Tuning an antibody Fv against the UPF0250 protein BJN45_02125

A surface that mixes hydrophobic side chains, lysines and polar loops poses a chemical problem: a binder must cover the nonpolar groups while compensating the charged and polar ones for the water they lose. The bacterial UPF0250 protein BJN45_02125 presented such a site, spread over strands and neighboring loops.

Target sequence: MASYKDTLLEFPCDFPLKIMGKAHDELAQVVLTIVTRHAPDFDGASMEMRASSGGNYLSLTCTVVATSKPQLDALYTDLTAHPLVKVVL

Starting Fv: VH: QVQLVQSGAEVKKPGASVKVSCKASGYTFTRSFINWVRQAPGQGLEWMGEIYVEYGVPYYDEKFQGRVTMTRDTSISTAYMELSRLRSDDTAVYYCARDSYDTPLGLDYWGQGTTVTVSS VL: DIQMTQSPSFLSASVGDRVTITCRASQSVSSNLAWYQQKPEKAPKRLIYKASNLDSGVPSRFSGSGSGTEFTLTISSLQPEDFATYYCQQDGTLPQTFGQGTKLEIK

Predicted complex (target, then binder):
């Protein structure tokens, strides 16, 4: 279950959206495209990227300005549907 | 050492369900995905799906959607795979395998396998 | 889904031979490819991870190469214990997929 559904949020807020996938050349671009579709003000240069200790996984953090629960629902739905994305936290 | 120990062999009739367990030891269970892979007699390996252990989030191959459920109990470091509405072509050896967040890519440790036989 | 195709499906060789098995992906998997060895009635054992890295305890006669869509597993001098079935697997894209296997038999 997506973490924001267990948390009381007051909108608008800065929401750290965390995406995990296997290391893949296109993962960052896929995530950026989806995030920008639902949060057009997101600055792609602000996206944080960390590799797991074995280099096996990439964790991407996109801090978006979340404006509503339906916006977050749409982000999670589109991100989790993509075959390069393993988990959205 | 890392070890995955699976539950014993099962014989089932068509239409029944089977639940296979996979007990992990020797590592931080929650920092992993548990994958389920099956192999029918004389056939190759077939990936069924995986579960992100920490949050209990599964992903299933489309082939098994609606029939498979992958769960875990972090208090006993055990993953489960349940397959329902069994049919004869579900006869296979079922493996659990670890994909650790902290180790290199691939399924580095495998359970011993659980034979499931579906016959009328 | 990404299809993984191994060639050959069957290979007959003698102890001491150099053997190469190819794995092709229907679209790029970057370097997210592993190789497994499976002996009869045993679980698979990982040999190679991330296309070219030898797993701990695996003899140096095994090597892997490739990226993108074409990958190879090479055994430089076959030993009696290497007669087994070999599988490639991509795990960079869901669903994860295995090749159909290459059975390596003694000539």
């Amino acid at each position: 279950m997506a973490s924001y559904k267990d948390t009381l949020l007051e909108f608008p807020c800065d929401f750290p959206l965390k995406i995990m996938g296997k290391a893949h050349d296109e993962l960052a671009q896929v995530v950026l495209t989806i995030v920008t579709r639902h949060a057009p003000d997101f600055d792609g240069a602000s996206m944080e990227m960390r590799a797991s200790s074995g280099g096996n996984y990439l964790s991407l953090t996109c801090t978006v300005v979340a404006t509503s629960k339906p916006q977050l629902d749409a982000l999670y739905t589109d991100l989790t549907a993509h075959p390069l994305v393993k988990v959205v936290l | 050492q890392v070890q995955l120990v699976q539950s014993g062999a099962e014989v089932k009739k068509p239409g029944a369900s089977v639940k296979v367990s996979c007990k992990a030891s020797g590592y931080t269970f929650t920092r992993s995905f548990i994958n389920w892979v099956r192999q029918a007699p004389g056939q190759g390996l077939e990936w069924m799906g995986e579960i992100y252990v920490e949050y209990g989030v599964p992903y299933y191959d489309e082939k098994f959607q609606g029939r498979v459920t992958m769960t875990r109990d972090t208090s006993i470091s055990t993953a489960y795979m349940e397959l329902s509405r069994l049919r004869s072509d579900d006869t296979a050896v079922y493996y659990c395998a670890r994909d650790s967040y902290d180790t290199p890519l691939g399924l580095d440790y495998w359970g011993q396998g659980t034979t499931v036989t579906v016959s009328s | 889904d990404i299809q993984m195709t191994q060639s050959p499906s069957f290979l007959s060789a003698s102890v001491g031979d150099r053997v190469t098995i190819t794995c092709r992906a229907s679209q790029s998997v970057s370097s997210n490819l592993a190789w497994y060895q499976q002996k009869p009635e045993k679980a698979p054992k990982r040999l190679i991870y991330k296309a070219s890295n030898l797993d701990s305890g695996v003899p140096s006669r095994f090597s892997g190469s490739g990226s993108g869509t074409e990958f190879t597993l090479t055994i430089s001098s076959l030993q009696p214990e290497d007669f087994a079935t070999y599988y490639c697997q991509q795990d960079g894209t869901l669903p994860q997929t295995f090749g159909q296997g290459t059975k390596l038999e003694i000539k």

All structures and mutational effects were determined by computation and not by experiment. Antibody residues are marked HC (heavy chain) or LC (light chain), with numbering sequential along each chain. Each round began from the best design so far, called the template, and was judged against it.

Round 1. Introducing HC Y101V left the predicted affinity about the same. The starting Fv had no reliable binding pose, whereas in the variant HC Val101 lay against target Tyr57 and made a backbone hydrogen bond to target Ser52. These contacts brought no clear advantage, and the starting Fv remained the template.

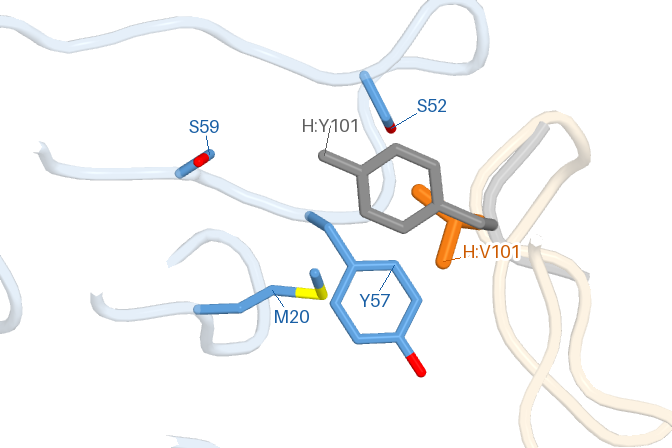
HC Y101V near target Met20, Ser52, Tyr57 and Ser59, with the old side chain gray, the new one orange and target residues blue. Here and below, any dashes link polar atoms that lie close in one sampled model; the text counts only contacts that most of the models share.

Round 2. It seemed that HC Y55W, placed in the template, was unfavorable to modelled binding. The mutation enlarged an aromatic ring in CDR-H2, but neither design had a dependable pose from which to explain the loss. HC Tyr55 stayed.

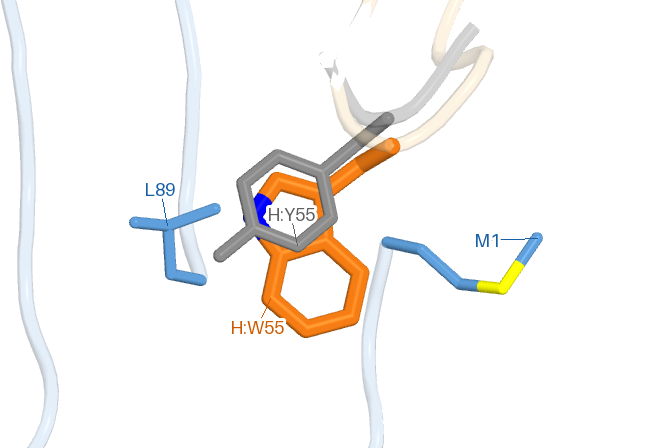
HC Y55W with target Met1 and Leu89.

Round 3. HC D102L/LC S28T was expected to weaken the complex. It removed a charge from CDR-H3 and added a methyl group in CDR-L1. With the pose uncertain before and after, no contact explained the result, and neither mutation could be blamed alone. Both were dropped.

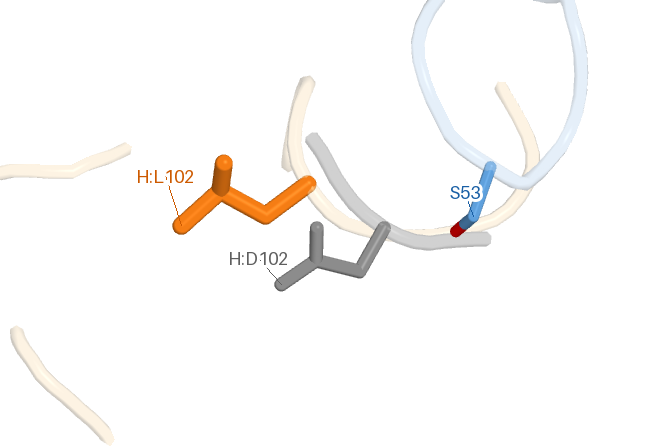
HC D102L beside target Ser53.

Round 4. Introducing HC S100D increased the predicted affinity. The Fv now adopted a defined pose, although HC Asp100, in CDR-H3, only grazed target Tyr57. Direct contact therefore explained little; the carboxylate may have shaped the loop or complemented the site's lysines from a distance. This variant became the template.

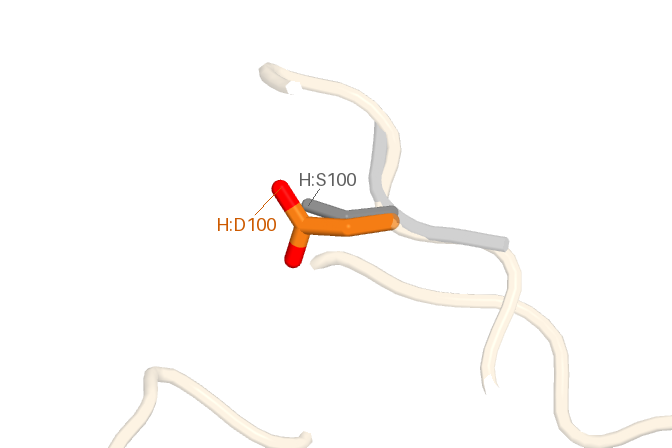
HC S100D, with no target residue close enough to be drawn.

Round 5. LC G92A appeared unfavorable to computed binding. LC Gly92, in CDR-L3, had lightly touched target Lys22, Pro83 and Leu84, and with alanine the Fv could no longer be placed reliably. Those faint contacts did not explain the cost of one methyl group. The template was retained.

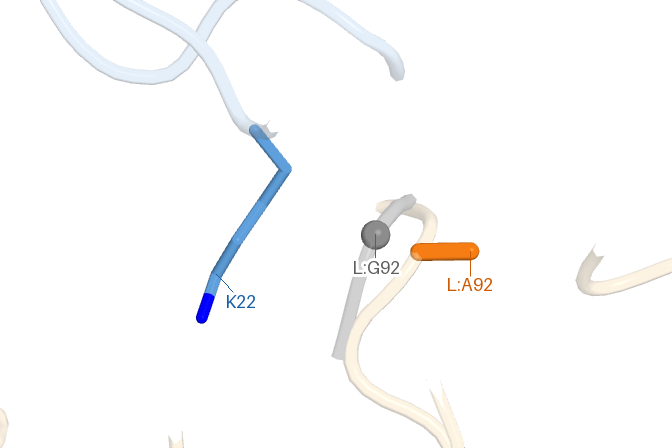
LC G92A beside target Lys22.

Round 6. HC P104G was expected to strengthen the complex greatly. The CDR-H3 proline had merely brushed target Asn56, whereas glycine made a backbone hydrogen bond to target Lys22. HC Val57 gained packing against target Val87, and LC Lys50 a hydrogen bond to target Asn56. In exchange, HC Asp102 lost a hydrogen bond to target Ser53, and HC Leu105 left target Lys22 and Asn56. Removing the proline ring plausibly freed the backbone to fit the site. The mutation was carried forward.

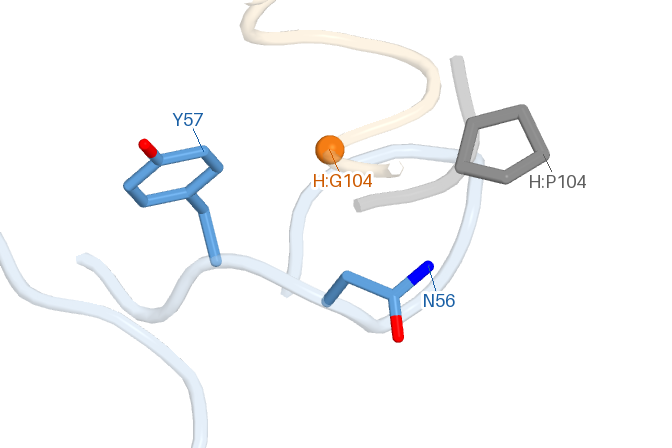
HC P104G with target Asn56 and Tyr57.

Round 7. Introducing HC D102A sharply decreased the predicted affinity. The backbone of HC Asp102 had formed hydrogen bonds with target Ser53 and the backbone of target Gly54; the variant had no reliable pose. Since alanine offers the same backbone groups, the aspartate side chain may have helped to position the loop. It was kept.

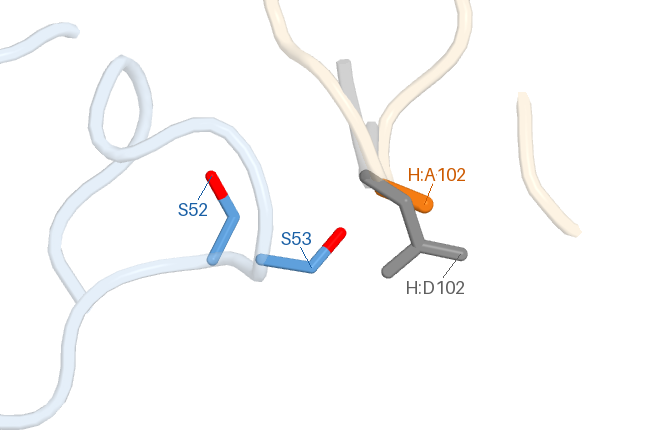
HC D102A near target Ser52 and Ser53.

Round 8. It seemed that LC G92L/T93S was favorable to modelled binding. Where glycine had scarcely reached target Lys22 and Leu84, LC Leu92 packed against target His24 and Leu84. LC Thr93 had rested on target Pro83, while serine only skimmed that residue and target Leu84. Added nonpolar contact was a plausible cause, although neither mutation was tested alone. Both entered the template.

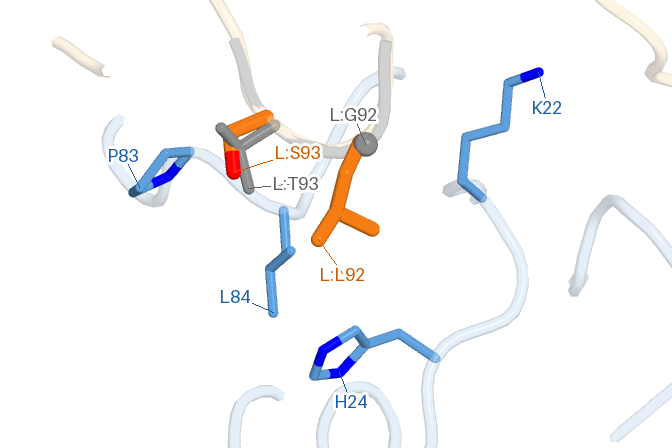
LC G92L/T93S with target Lys22, His24, Pro83 and Leu84.

Round 9. LC L94T was expected to weaken the complex. Threonine preserved this CDR-L3 position's backbone pairing with target Pro83 and its packing against target Lys86, and added a hydrogen bond to the same proline's backbone. However, the salt bridge from HC Asp99 to target Lys22 disappeared, which may have outweighed the local gain. Leucine stayed.

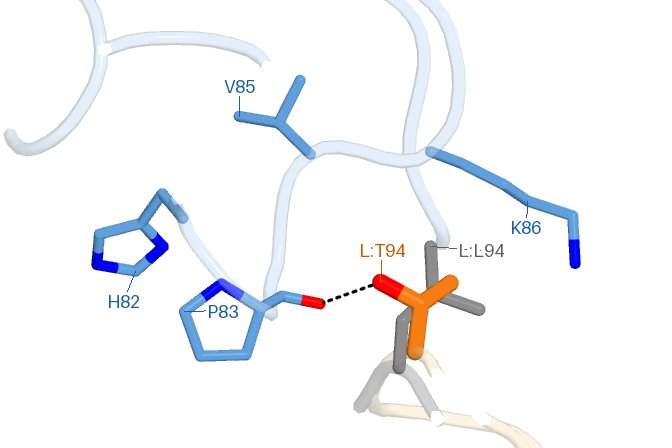
LC L94T near target His82, Pro83, Val85 and Lys86.

Round 10. Introducing LC A51G/L94K left the predicted affinity essentially unchanged. LC position 51, in CDR-L2, made no persistent target contact in either form. LC Lys94 kept the backbone pairing and hydrogen-bonded to the backbones of target Thr80, His82 and Val85, while its packing shifted from target Lys86 to Pro83 and Val85. LC Lys50 lost its packing against target Asn56. Neither mutation was adopted.

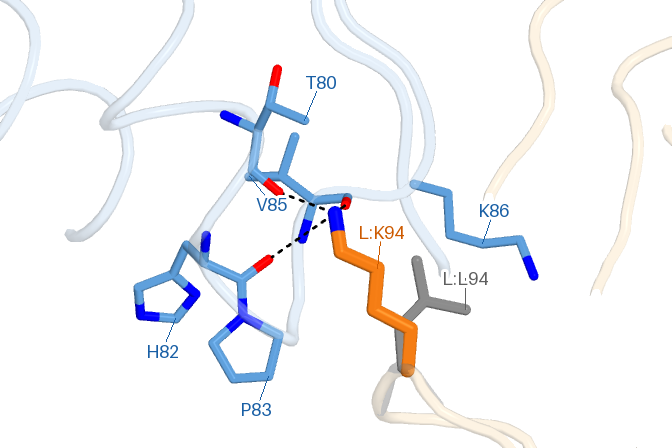
LC L94K with target Thr80, His82, Pro83, Val85 and Lys86.

Round 11. HC Y52E/D99E appeared unfavorable to computed binding. HC Tyr52, in CDR-H2, had covered target Met20 and Val87, but glutamate reached only the valine. HC Glu99 preserved the aspartate's contacts with target Lys22 and Tyr57 and added a salt bridge to target Lys86. Other contacts also appeared, including a backbone hydrogen bond from LC Asp91 to target Lys22, while LC Lys50 stopped packing against target Asn56. Trading an aromatic ring for a charge beside nonpolar residues may have dominated, but the mutations were not separated. Both were discarded.

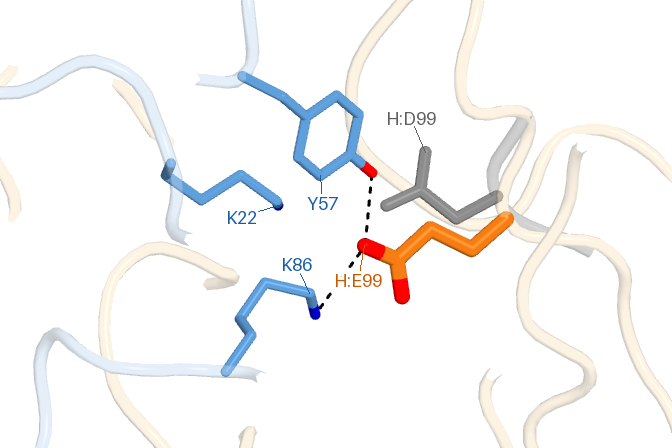
HC D99E with target Lys22, Tyr57 and Lys86.

Round 12. LC L94K alone was expected to leave the complex about as stable as before. Lysine again exchanged leucine's packing against target Lys86 for the contacts seen in round 10. Its extra hydrogen bonds perhaps only repaid the cost of removing water from a charged group. The template stood.

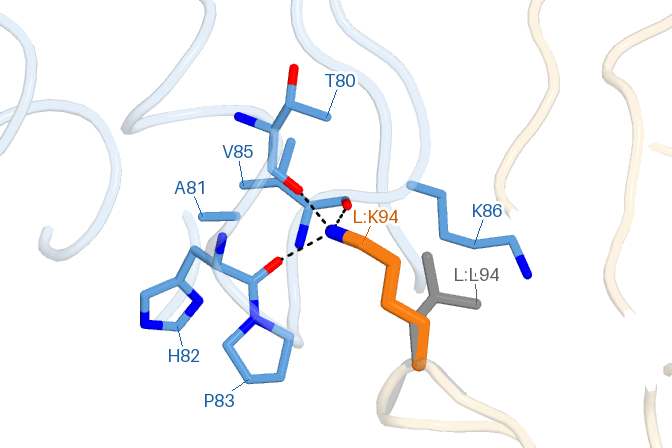
LC L94K near target Thr80, Ala81, His82, Pro83, Val85 and Lys86.

Round 13. Introducing HC D99P/LC S93N greatly decreased the predicted affinity, and no dependable pose remained. HC Asp99 had formed a salt bridge with target Lys22 and both hydrogen-bonded to and packed against target Tyr57, whereas LC Ser93 had hardly touched the target. Proline, which removes the charge and constrains the backbone, was the likelier cause, though it was not isolated. The pair was rejected.

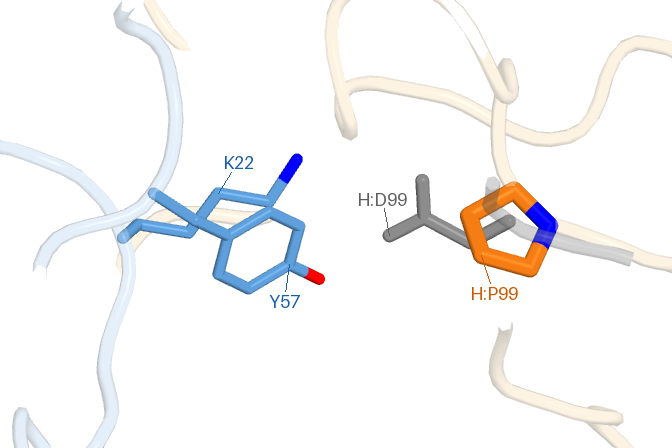
HC D99P, laid onto the earlier design's pose, with target Lys22 and Tyr57.

Round 14. It seemed that HC Y52V/LC K50H was unfavorable to modelled binding. HC Val52 kept contact with target Val87 but not Met20, and LC His50 lay against target Asn56 without lysine's hydrogen bond. HC Phe33 also lost target Val87. New packing of HC Glu50 against target Lys86 and LC Ser93 against target Pro83 apparently did not compensate. Either mutation could have been responsible, and neither was kept.

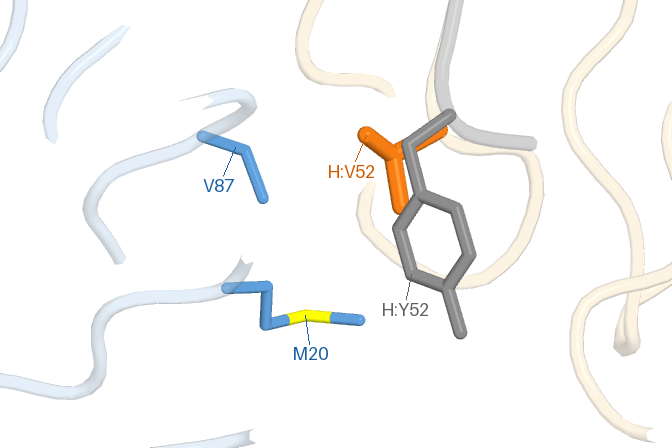
HC Y52V beside target Met20 and Val87.

Round 15. HC Y55F was expected to leave the strength of the complex nearly unchanged. Both rings rested against target Leu89, suggesting that the tyrosine hydroxyl contributed little. The template kept tyrosine.

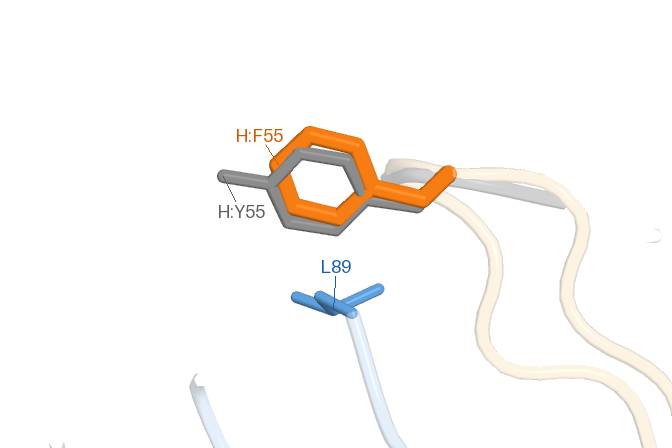
HC Y55F beside target Leu89.

Round 16. Introducing HC E50D left the predicted affinity about the same. The shorter CDR-H2 side chain still formed the salt bridge with target Lys86, although LC Lys50 lost its packing against target Asn56. Charge seemed to matter more than length here, and glutamate remained.

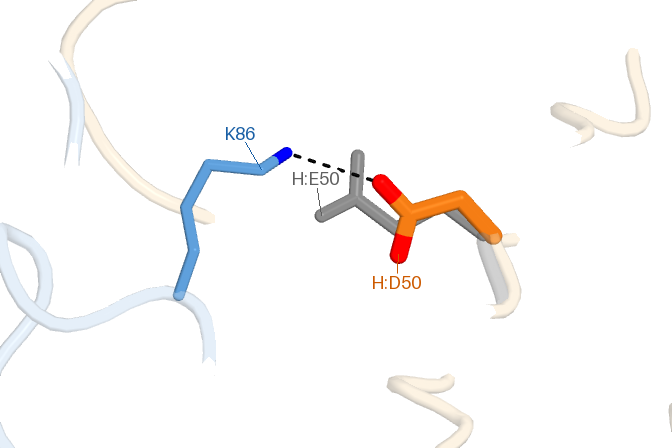
HC E50D beside target Lys86.

Round 17. LC L92F appeared inconsequential for computed binding. Phenylalanine covered target His24 and Leu84 as leucine had, and added a backbone hydrogen bond to that histidine. LC Ser93 and LC Leu94 gained packing against target Pro83, while LC Lys50 lost its packing against target Asn56. Either large nonpolar side chain seemed adequate, and leucine stayed.

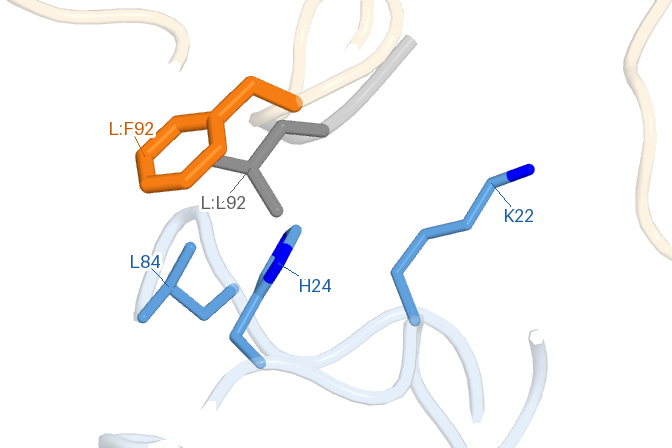
LC L92F with target Lys22, His24 and Leu84.

The best design was the template established in round 8, carrying HC S100D/P104G and LC G92L/T93S. It had a confidently modelled interface and was predicted to bind far better than the starting Fv.

Final Fv: VH: QVQLVQSGAEVKKPGASVKVSCKASGYTFTRSFINWVRQAPGQGLEWMGEIYVEYGVPYYDEKFQGRVTMTRDTSISTAYMELSRLRSDDTAVYYCARDDYDTGLGLDYWGQGTTVTVSS VL: DIQMTQSPSFLSASVGDRVTITCRASQSVSSNLAWYQQKPEKAPKRLIYKASNLDSGVPSRFSGSGSGTEFTLTISSLQPEDFATYYCQQDLSLPQTFGQGTKLEIK

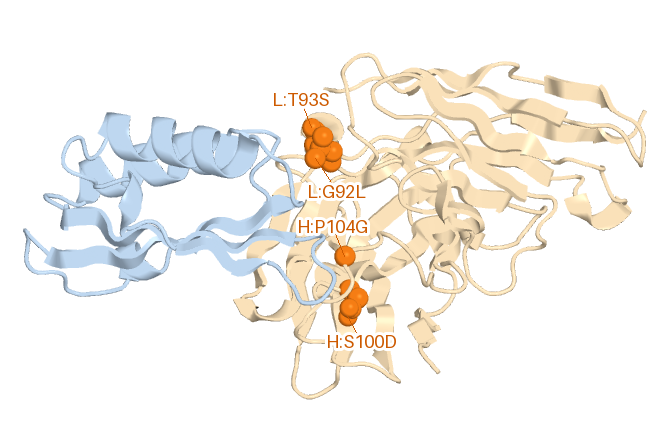
The final complex, with the target pale blue, the binder pale orange and side chains that differ from the start as orange spheres.

The predictions favored a binder that met the target's lysines with carboxylates: HC Asp99 and LC Asp91 for target Lys22, and either acid at HC position 50 for target Lys86. Aromatic rings at HC positions 33, 52, 55 and 101, helped by HC Val57, covered target Met20, Tyr57, Val87 and Leu89. Leucine or phenylalanine at LC position 92 suited target His24 and Leu84, leucine or lysine served at LC position 94 beside target Pro83, and LC Lys50 supplied a hydrogen bond to target Asn56.

In CDR-H3, where HC residues 102 to 104 bound through their backbone, the predictions favored aspartate at positions 100 and 102 and glycine over proline at 104. They disfavored HC Ala102, HC Trp55, LC Ala92 and LC Thr94 in the templates tested, as well as the paired mutations that removed HC Tyr52 or HC Asp99. Extra hydrogen bonds alone did not ensure better predicted binding.